Researcher: The target is an enoyl-CoA hydratase/isomerase-like protein from Actinomycetota.

Target sequence: MSDEVLLDTVDGSVLVITINRPQVRNAVNEAVAVGIAEALVLLDADSSLSVGIITGADGNFCAGMDLVAYVQGSRPIVVGRGFAGIVHKSCEKPLIAAVEGYALAGGFEIALACDLVVAARGARFGLPEVTKAIVATSSTWSTEEQFARQAEIVAPVFASADAREGTLAFTEKRPPKWTAS

Starting 66-residue minibinder: MENDFFEVLAESPVLLRSGSGRAFEYVIHVRSKKTGKEYEIFFNPKGKEEKLKKALKVLPIVMDLI

Predicted starting complex, target first:
């Protein structure tokens, strides 16, 4: 029985999908990819479910591909869905990435496959310099170049807020209706 | 859990881009009134308004997870 992806339903309608390999910072092996893919199929198929949340157990989102498992024959790809069972095809219902700790390499790709990313303060996207070197020696794809370019991410500018209304008005393409409360 | 679950501290355009071509182009910084924890919420403001509205409704659940 695989415990590498845990499913839980919250409030009767929200599917929480947890990558559960905390000992390797939730790196993706074949079981994780299959588990995510199955969870997304369930989300779209079950009329009682309205929204999905994907997250990582125990303080990290996902450190990317489990390279050790890969060289041992694990294939973290699902036919028709790509890396981690999500990167080339996610799902039709809303999907949120709930991120704390590291979201690196393929873990960053999982988060970007979602419709919304909620990151706890201090979350880290991208790779450390040492990890970039390891990825380069084991892969010819351009992930390392993308990690280097993540340092070009524009730092957020702080502004004051009437936040829920601001977010909703922006999403609905209308002027916000600010309140005192 | 009314309209005061969190406060927005800042908002800004950003560019978080992957090699697959996906990108988030906007971020808001919020603080939970329940816990005082702070979060960054990344999204694309164009295209998927109905999905985004539904996702935003479950933010309290998301914030309880992280």

What is the site like?

Modeller: It is largely hydrophobic. The binder's fourth strand pairs with the target strand around Val117, its helix covers Ile53 and Ile96, and its second and third strands meet the target helix bearing Phe108 and Glu109. All structures and binding outcomes here are computer predictions, not measurements.

Researcher: What happens with Val8Gln, Ser18Ala, Gly19Ser and Met63Phe in the binder?

Modeller: The combination is predicted to be strongly deleterious. Ala18 cannot make serine's hydrogen bond to target Glu109, but no reliable binding arrangement emerges, leaving the cause unclear.

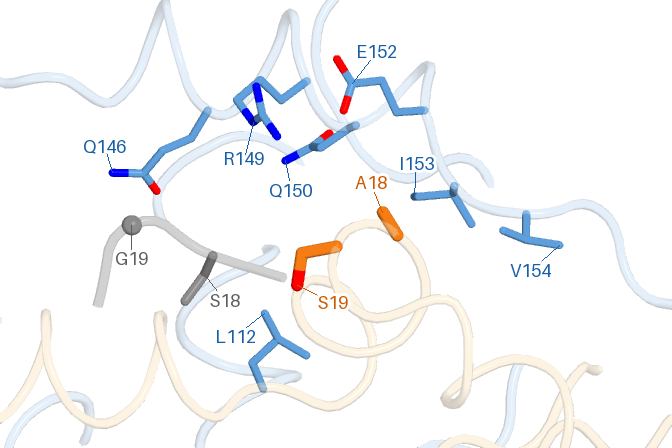
Ser18Ala and Gly19Ser overlaid on the earlier pose, with old side chains gray, new ones orange and target residues, including Leu112 and Ile153, blue. Dashes in these pictures mark polar contacts in a single prediction; only those that persist from model to model count as bonds in the text.

Researcher: And Phe6Met, Leu15Ile, Tyr39Arg and Pro45Phe?

Modeller: These are predicted to be deleterious. Tyr39 covered target Val118, Ala119 and Ala120, whereas arginine reaches only Val118. That may outweigh the new contacts of Met6 and Phe45 with target Phe158 and Val154.

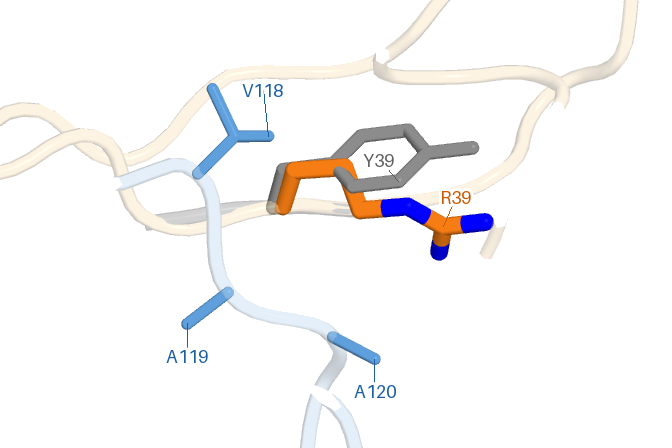
Tyr39Arg beside target Val118, Ala119 and Ala120.

Researcher: What about Arg17Gln, Ser18Ala, Tyr39Phe and Leu59Met?

Modeller: This design is predicted to be beneficial and becomes the current lead. Ala18 trades a hydrogen bond for packing against target Phe108, Met59 settles onto Val118, and Phe39 keeps tyrosine's contacts. Better nonpolar packing is plausible, though no single change can take credit.

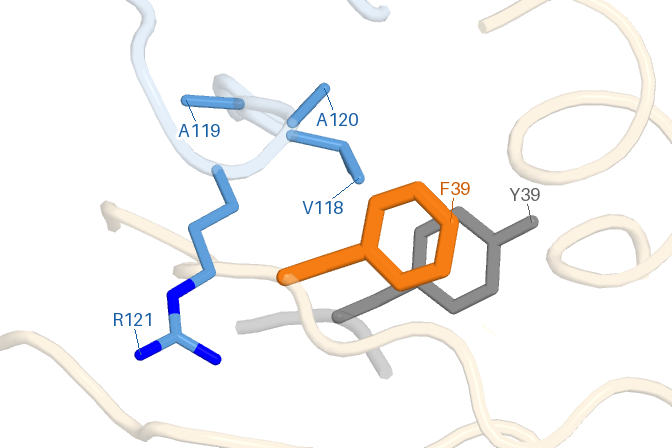
Tyr39Phe with target Val118 through Arg121.

Researcher: On that lead, how do Ser12Asp, Val27Ile, Glu40Gln and Ile41Val fare?

Modeller: They are predicted to be deleterious. Ile27 and Gln40 gain target Val135, and Val41 retains Leu116 and Val118. The binder shifts, however, separating its Leu16 from target Phe125 and its Phe24 from Leu116, which may explain the cost.

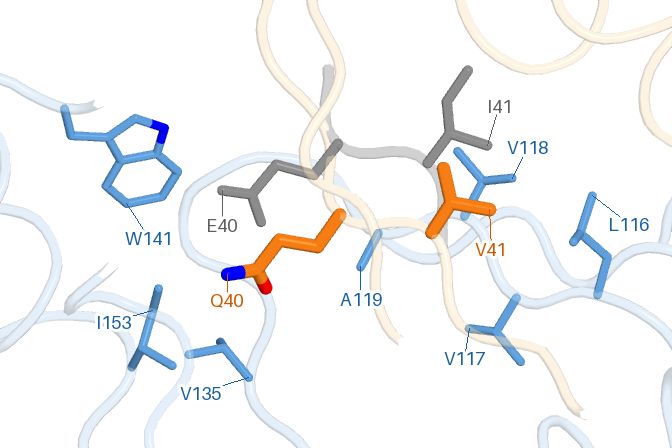
Glu40Gln and Ile41Val near target Leu116, Val118 and Val135.

Researcher: What do Arg22Lys, Phe24Lys, Asn44Asp and Leu52Gln do?

Modeller: Their joint effect is predicted to be beneficial, making this the current lead. Lys24 still packs against target Leu112 and Val117 but adds hydrogen bonds to the backbone of Leu112 and Cys114. Lysine can offer both a nonpolar stem and an amine for the carbonyls at a helix end. Lys22 keeps arginine's bond to target Val87, and Gln52 still touches Leu116.

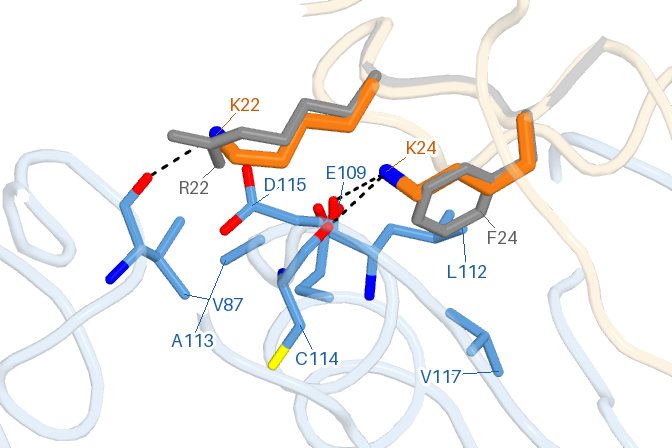
Phe24Lys and Arg22Lys around target Val87, Leu112 and Cys114.

Researcher: How about Ala18Pro, Lys46Arg, Lys51Met and Ile66Tyr?

Modeller: That set is predicted to be deleterious. Met51 lacks the amine that formed a salt bridge with target Asp115 and bonded to the Cys91 and Glu92 backbone. The binder's Gly19 and Ser20 also release Glu109. Tyr66's new bonds to the target backbone apparently cannot compensate.

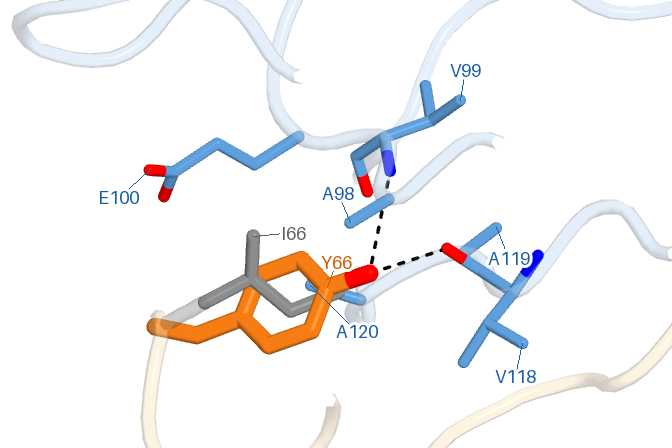
Ile66Tyr among target Val99, Glu100 and Val118.

Researcher: And Asp4Glu, Gln17Arg, Tyr26Ile and Phe42Tyr?

Modeller: They are predicted to be neutral, so the current lead stays. Tyr42 preserves the backbone pairing with target Val117 and adds Phe125, while the other three positions have little or no target contact.

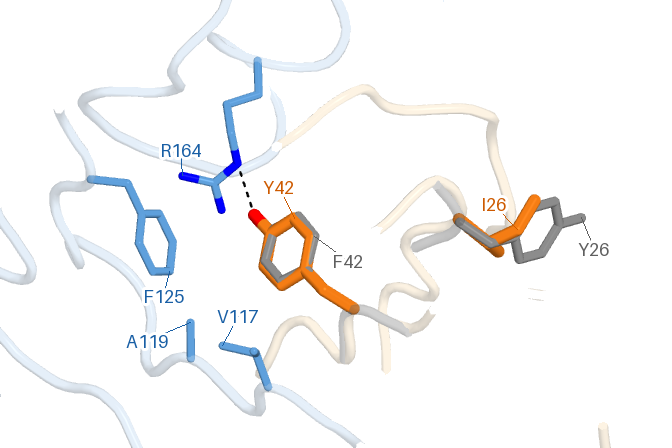
Phe42Tyr and Tyr26Ile near target Val117 and Phe125.

Researcher: What comes of Lys24Arg, Phe39Leu, Glu40Ser and Lys51Pro?

Modeller: The result is predicted to be strongly deleterious. Pro51 gives up lysine's salt bridge and hydrogen bonds, and may distort the binder's helix. Arg24 keeps its backbone bonds but loses target Val117, and Leu39 loses Ala119.

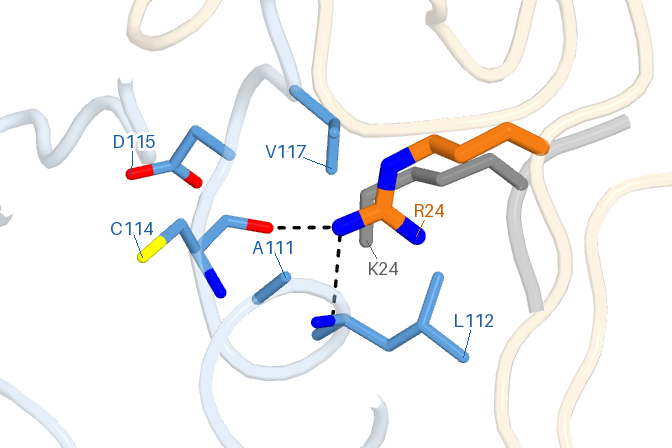
Lys24Arg beside target Leu112, Cys114 and Val117.

Researcher: What of Pro13Arg, Val14Tyr, Phe39Leu and Lys54Pro?

Modeller: These too are predicted to be strongly deleterious. No dependable complex is modelled, so new contacts are unknown. Lys54 lay against target Pro94, and proline there could disrupt the binder's helix.

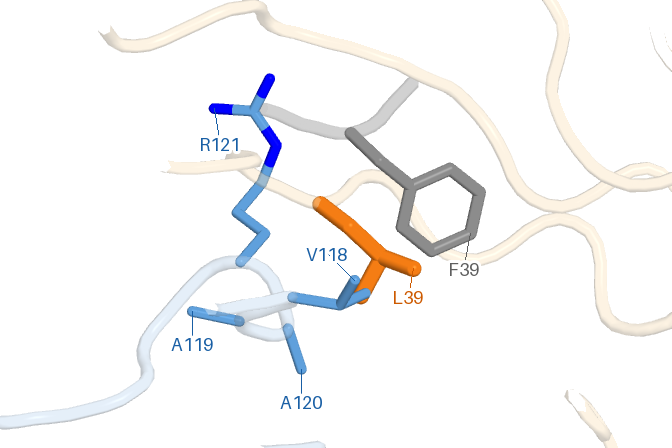
Phe39Leu with target Val118 through Arg121.

Researcher: How do Ser20Asp, Lys22Asn, Tyr26Trp and Val62Tyr compare?

Modeller: Together they are predicted to be deleterious. Asp20 loses serine's bonds to target Glu109 and may repel it, while the shorter Asn22 misses Val87. Tyr62 loses target Ala98, perhaps being too bulky for valine's place.

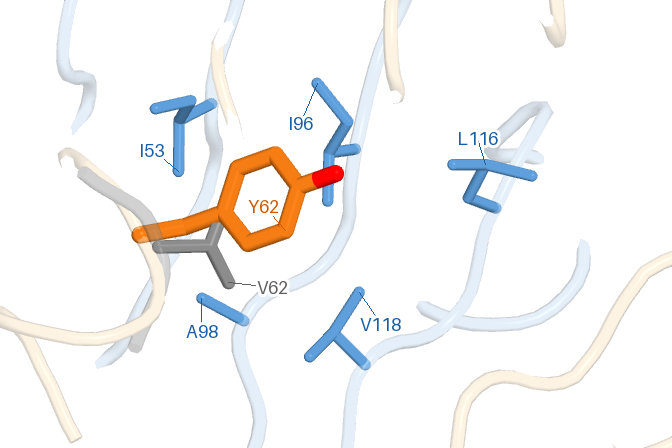
Val62Tyr among target Ile53, Ile96, Ala98 and Val118.

Researcher: And Gln17Glu, Phe39Leu, Met59Gln and Ile61Arg?

Modeller: This design is predicted to be strongly deleterious. Arg61 gains a salt bridge to target Asp11 but abandons Val14 and Ile53. Gln59 only grazes Val118, and Leu39 again loses Ala119. An added charge pair seems a poor substitute for hydrophobic coverage.

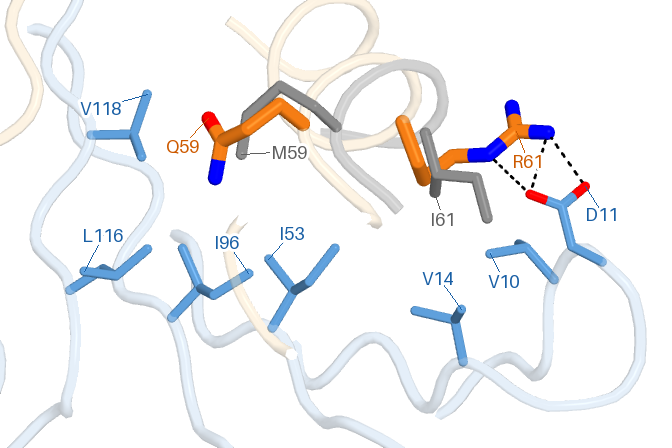
Ile61Arg and Met59Gln near target Asp11, Ile53 and Val118.

Researcher: What about Pro13Val, Ala55Tyr, Ile61His and Val62Tyr?

Modeller: The effect is predicted to be strongly deleterious. His61 bonds to target Asp11 but leaves Val14 and Ile53, Tyr55 loses Ile96, and Tyr62 loses Ala98. The larger side chains may displace the binder's helix, since Lys51's bonds to the target backbone also disappear.

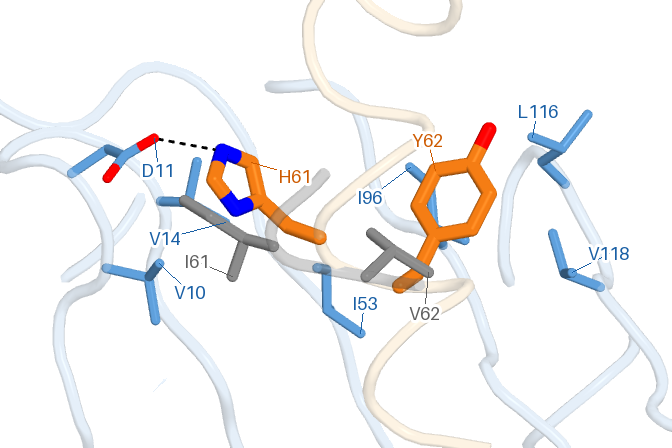
Val62Tyr and Ile61His near target Asp11, Ile53 and Ile96.

Researcher: How do Glu11Asp, Ser12Pro, Tyr26Leu and Lys51Leu do?

Modeller: They are predicted to be strongly deleterious. Leu51 still touches target Pro94 and Asp115 but cannot make lysine's polar bonds, and the binder's loop lets go of Glu109. Binder Asp11 gains a salt bridge to target Arg121, apparently too little in return.

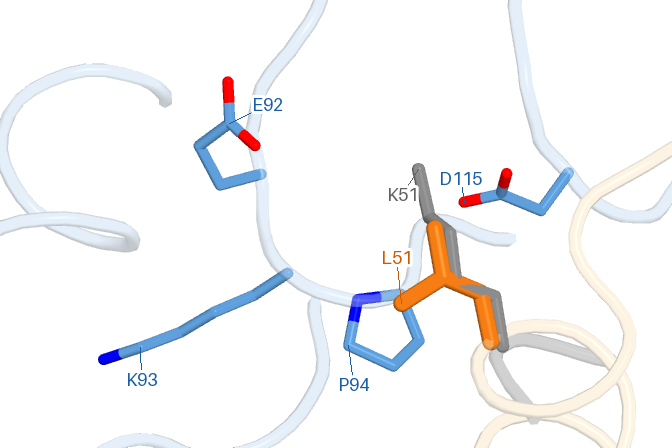
Lys51Leu beside target Glu92, Pro94 and Asp115.

Researcher: And Ser12Ala, Gly19Ser, Tyr26Ile and Phe39Tyr?

Modeller: That group is predicted to be neutral, leaving the current lead in place. Ser19 bonds to target Glu109, as glycine's backbone did, and Tyr39 covers the same three residues as phenylalanine. Either ring seems to suit.

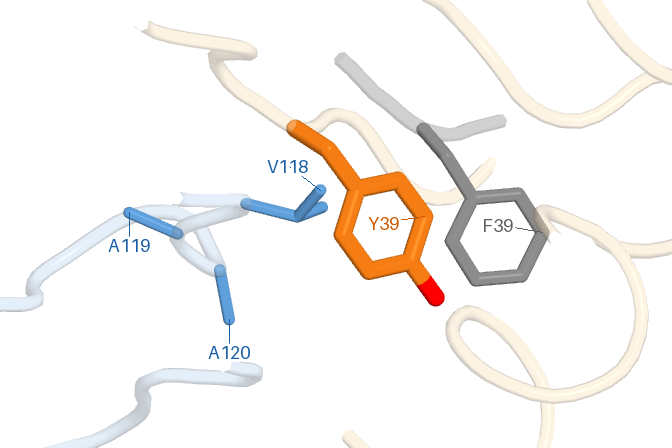
Phe39Tyr against target Val118, Ala119 and Ala120.

Researcher: What follows from Ser12Ile, Leu16Lys, Val62Tyr and Leu65Met?

Modeller: The combination is predicted to be strongly deleterious. Lys16 puts a charge beside a nonpolar patch, keeping target Phe108 but losing Leu112 and Phe125. Tyr62 again misses Ala98, though Met65 adds Thr55.

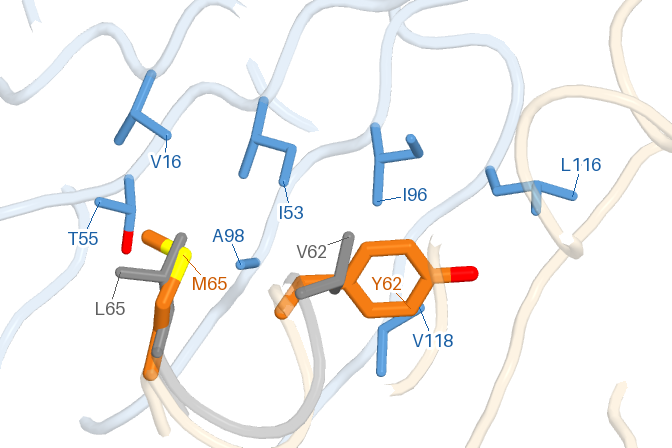
Val62Tyr and Leu65Met near target Ile53, Thr55 and Ala98.

Researcher: How about Ser20Asn, Lys22Arg, Glu38Val and Ile66Leu?

Modeller: These are predicted to be neutral, and the current lead remains. Arg22 retains the bond to target Val87, and Leu66 keeps most of isoleucine's packing. Asn20 merely rests against Glu109, suggesting that the loop's hydrogen bonds there are dispensable.

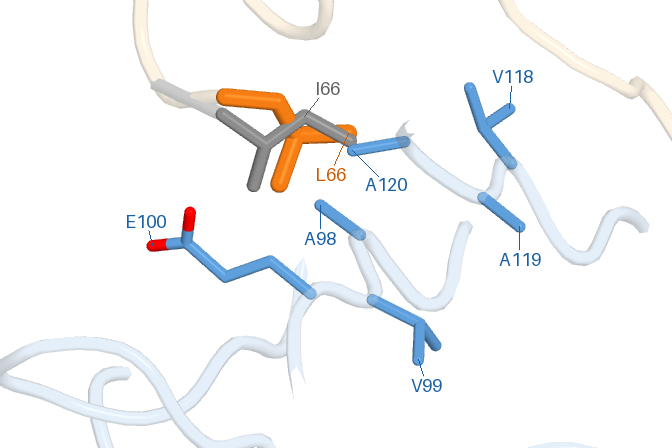
Ile66Leu among target Ala98, Val99 and Val118.

Researcher: And Leu16Ile, Gln17Pro, Lys24Met and Leu65Met?

Modeller: The set is predicted to be deleterious. Met24 keeps lysine's packing but loses its bonds to the target backbone, while Ile16 loses Leu112 and Phe125. Either loss could outweigh Pro17 reaching target Leu127 and Met65 reaching Thr55.

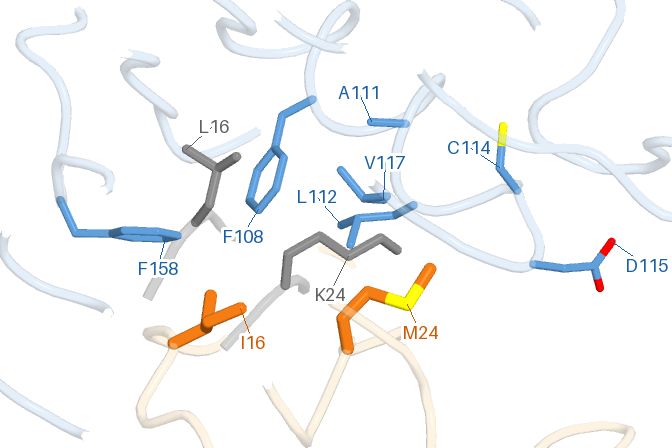
Lys24Met and Leu16Ile near target Phe108, Leu112 and Cys114.

Researcher: Which design is best overall?

Modeller: The current lead, with a confidently modelled interface and better predicted binding than the start. It carries Arg17Gln, Ser18Ala, Tyr39Phe and Leu59Met, plus Arg22Lys, Phe24Lys, Asn44Asp and Leu52Gln.

Final sequence: MENDFFEVLAESPVLLQAGSGKAKEYVIHVRSKKTGKEFEIFFDPKGKEEKQKKALKVMPIVMDLI

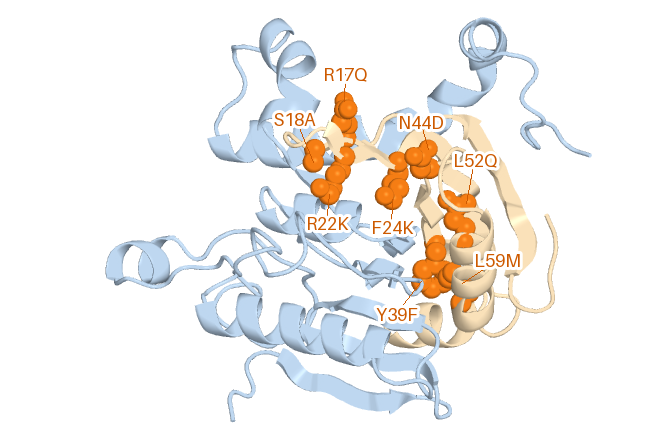
The final complex, with the target pale blue, the binder pale orange and changed side chains as orange spheres.

Researcher: What does this target want from a binder?

Modeller: Changes came in groups, so individual preferences are inferences. The predictions favor backbone pairing of binder positions 40 and 42 with target Ala119 and Val117, beside an aromatic ring at 39. They favor nonpolar packing from binder Leu16 near target Phe108, and from Ala55, Met59, Ile61, Val62 and isoleucine or leucine at 66 over the target's sheet.

At the edges, they favor lysine or arginine at 22 for the target's Val87 backbone, Lys24 for the Leu112 and Cys114 backbone, and Lys51 for Asp115. They disfavor removing those amines, placing proline in the binder's helix, leucine or arginine at 39, tyrosine at 55 or 62, and polar replacements at 16 or 61.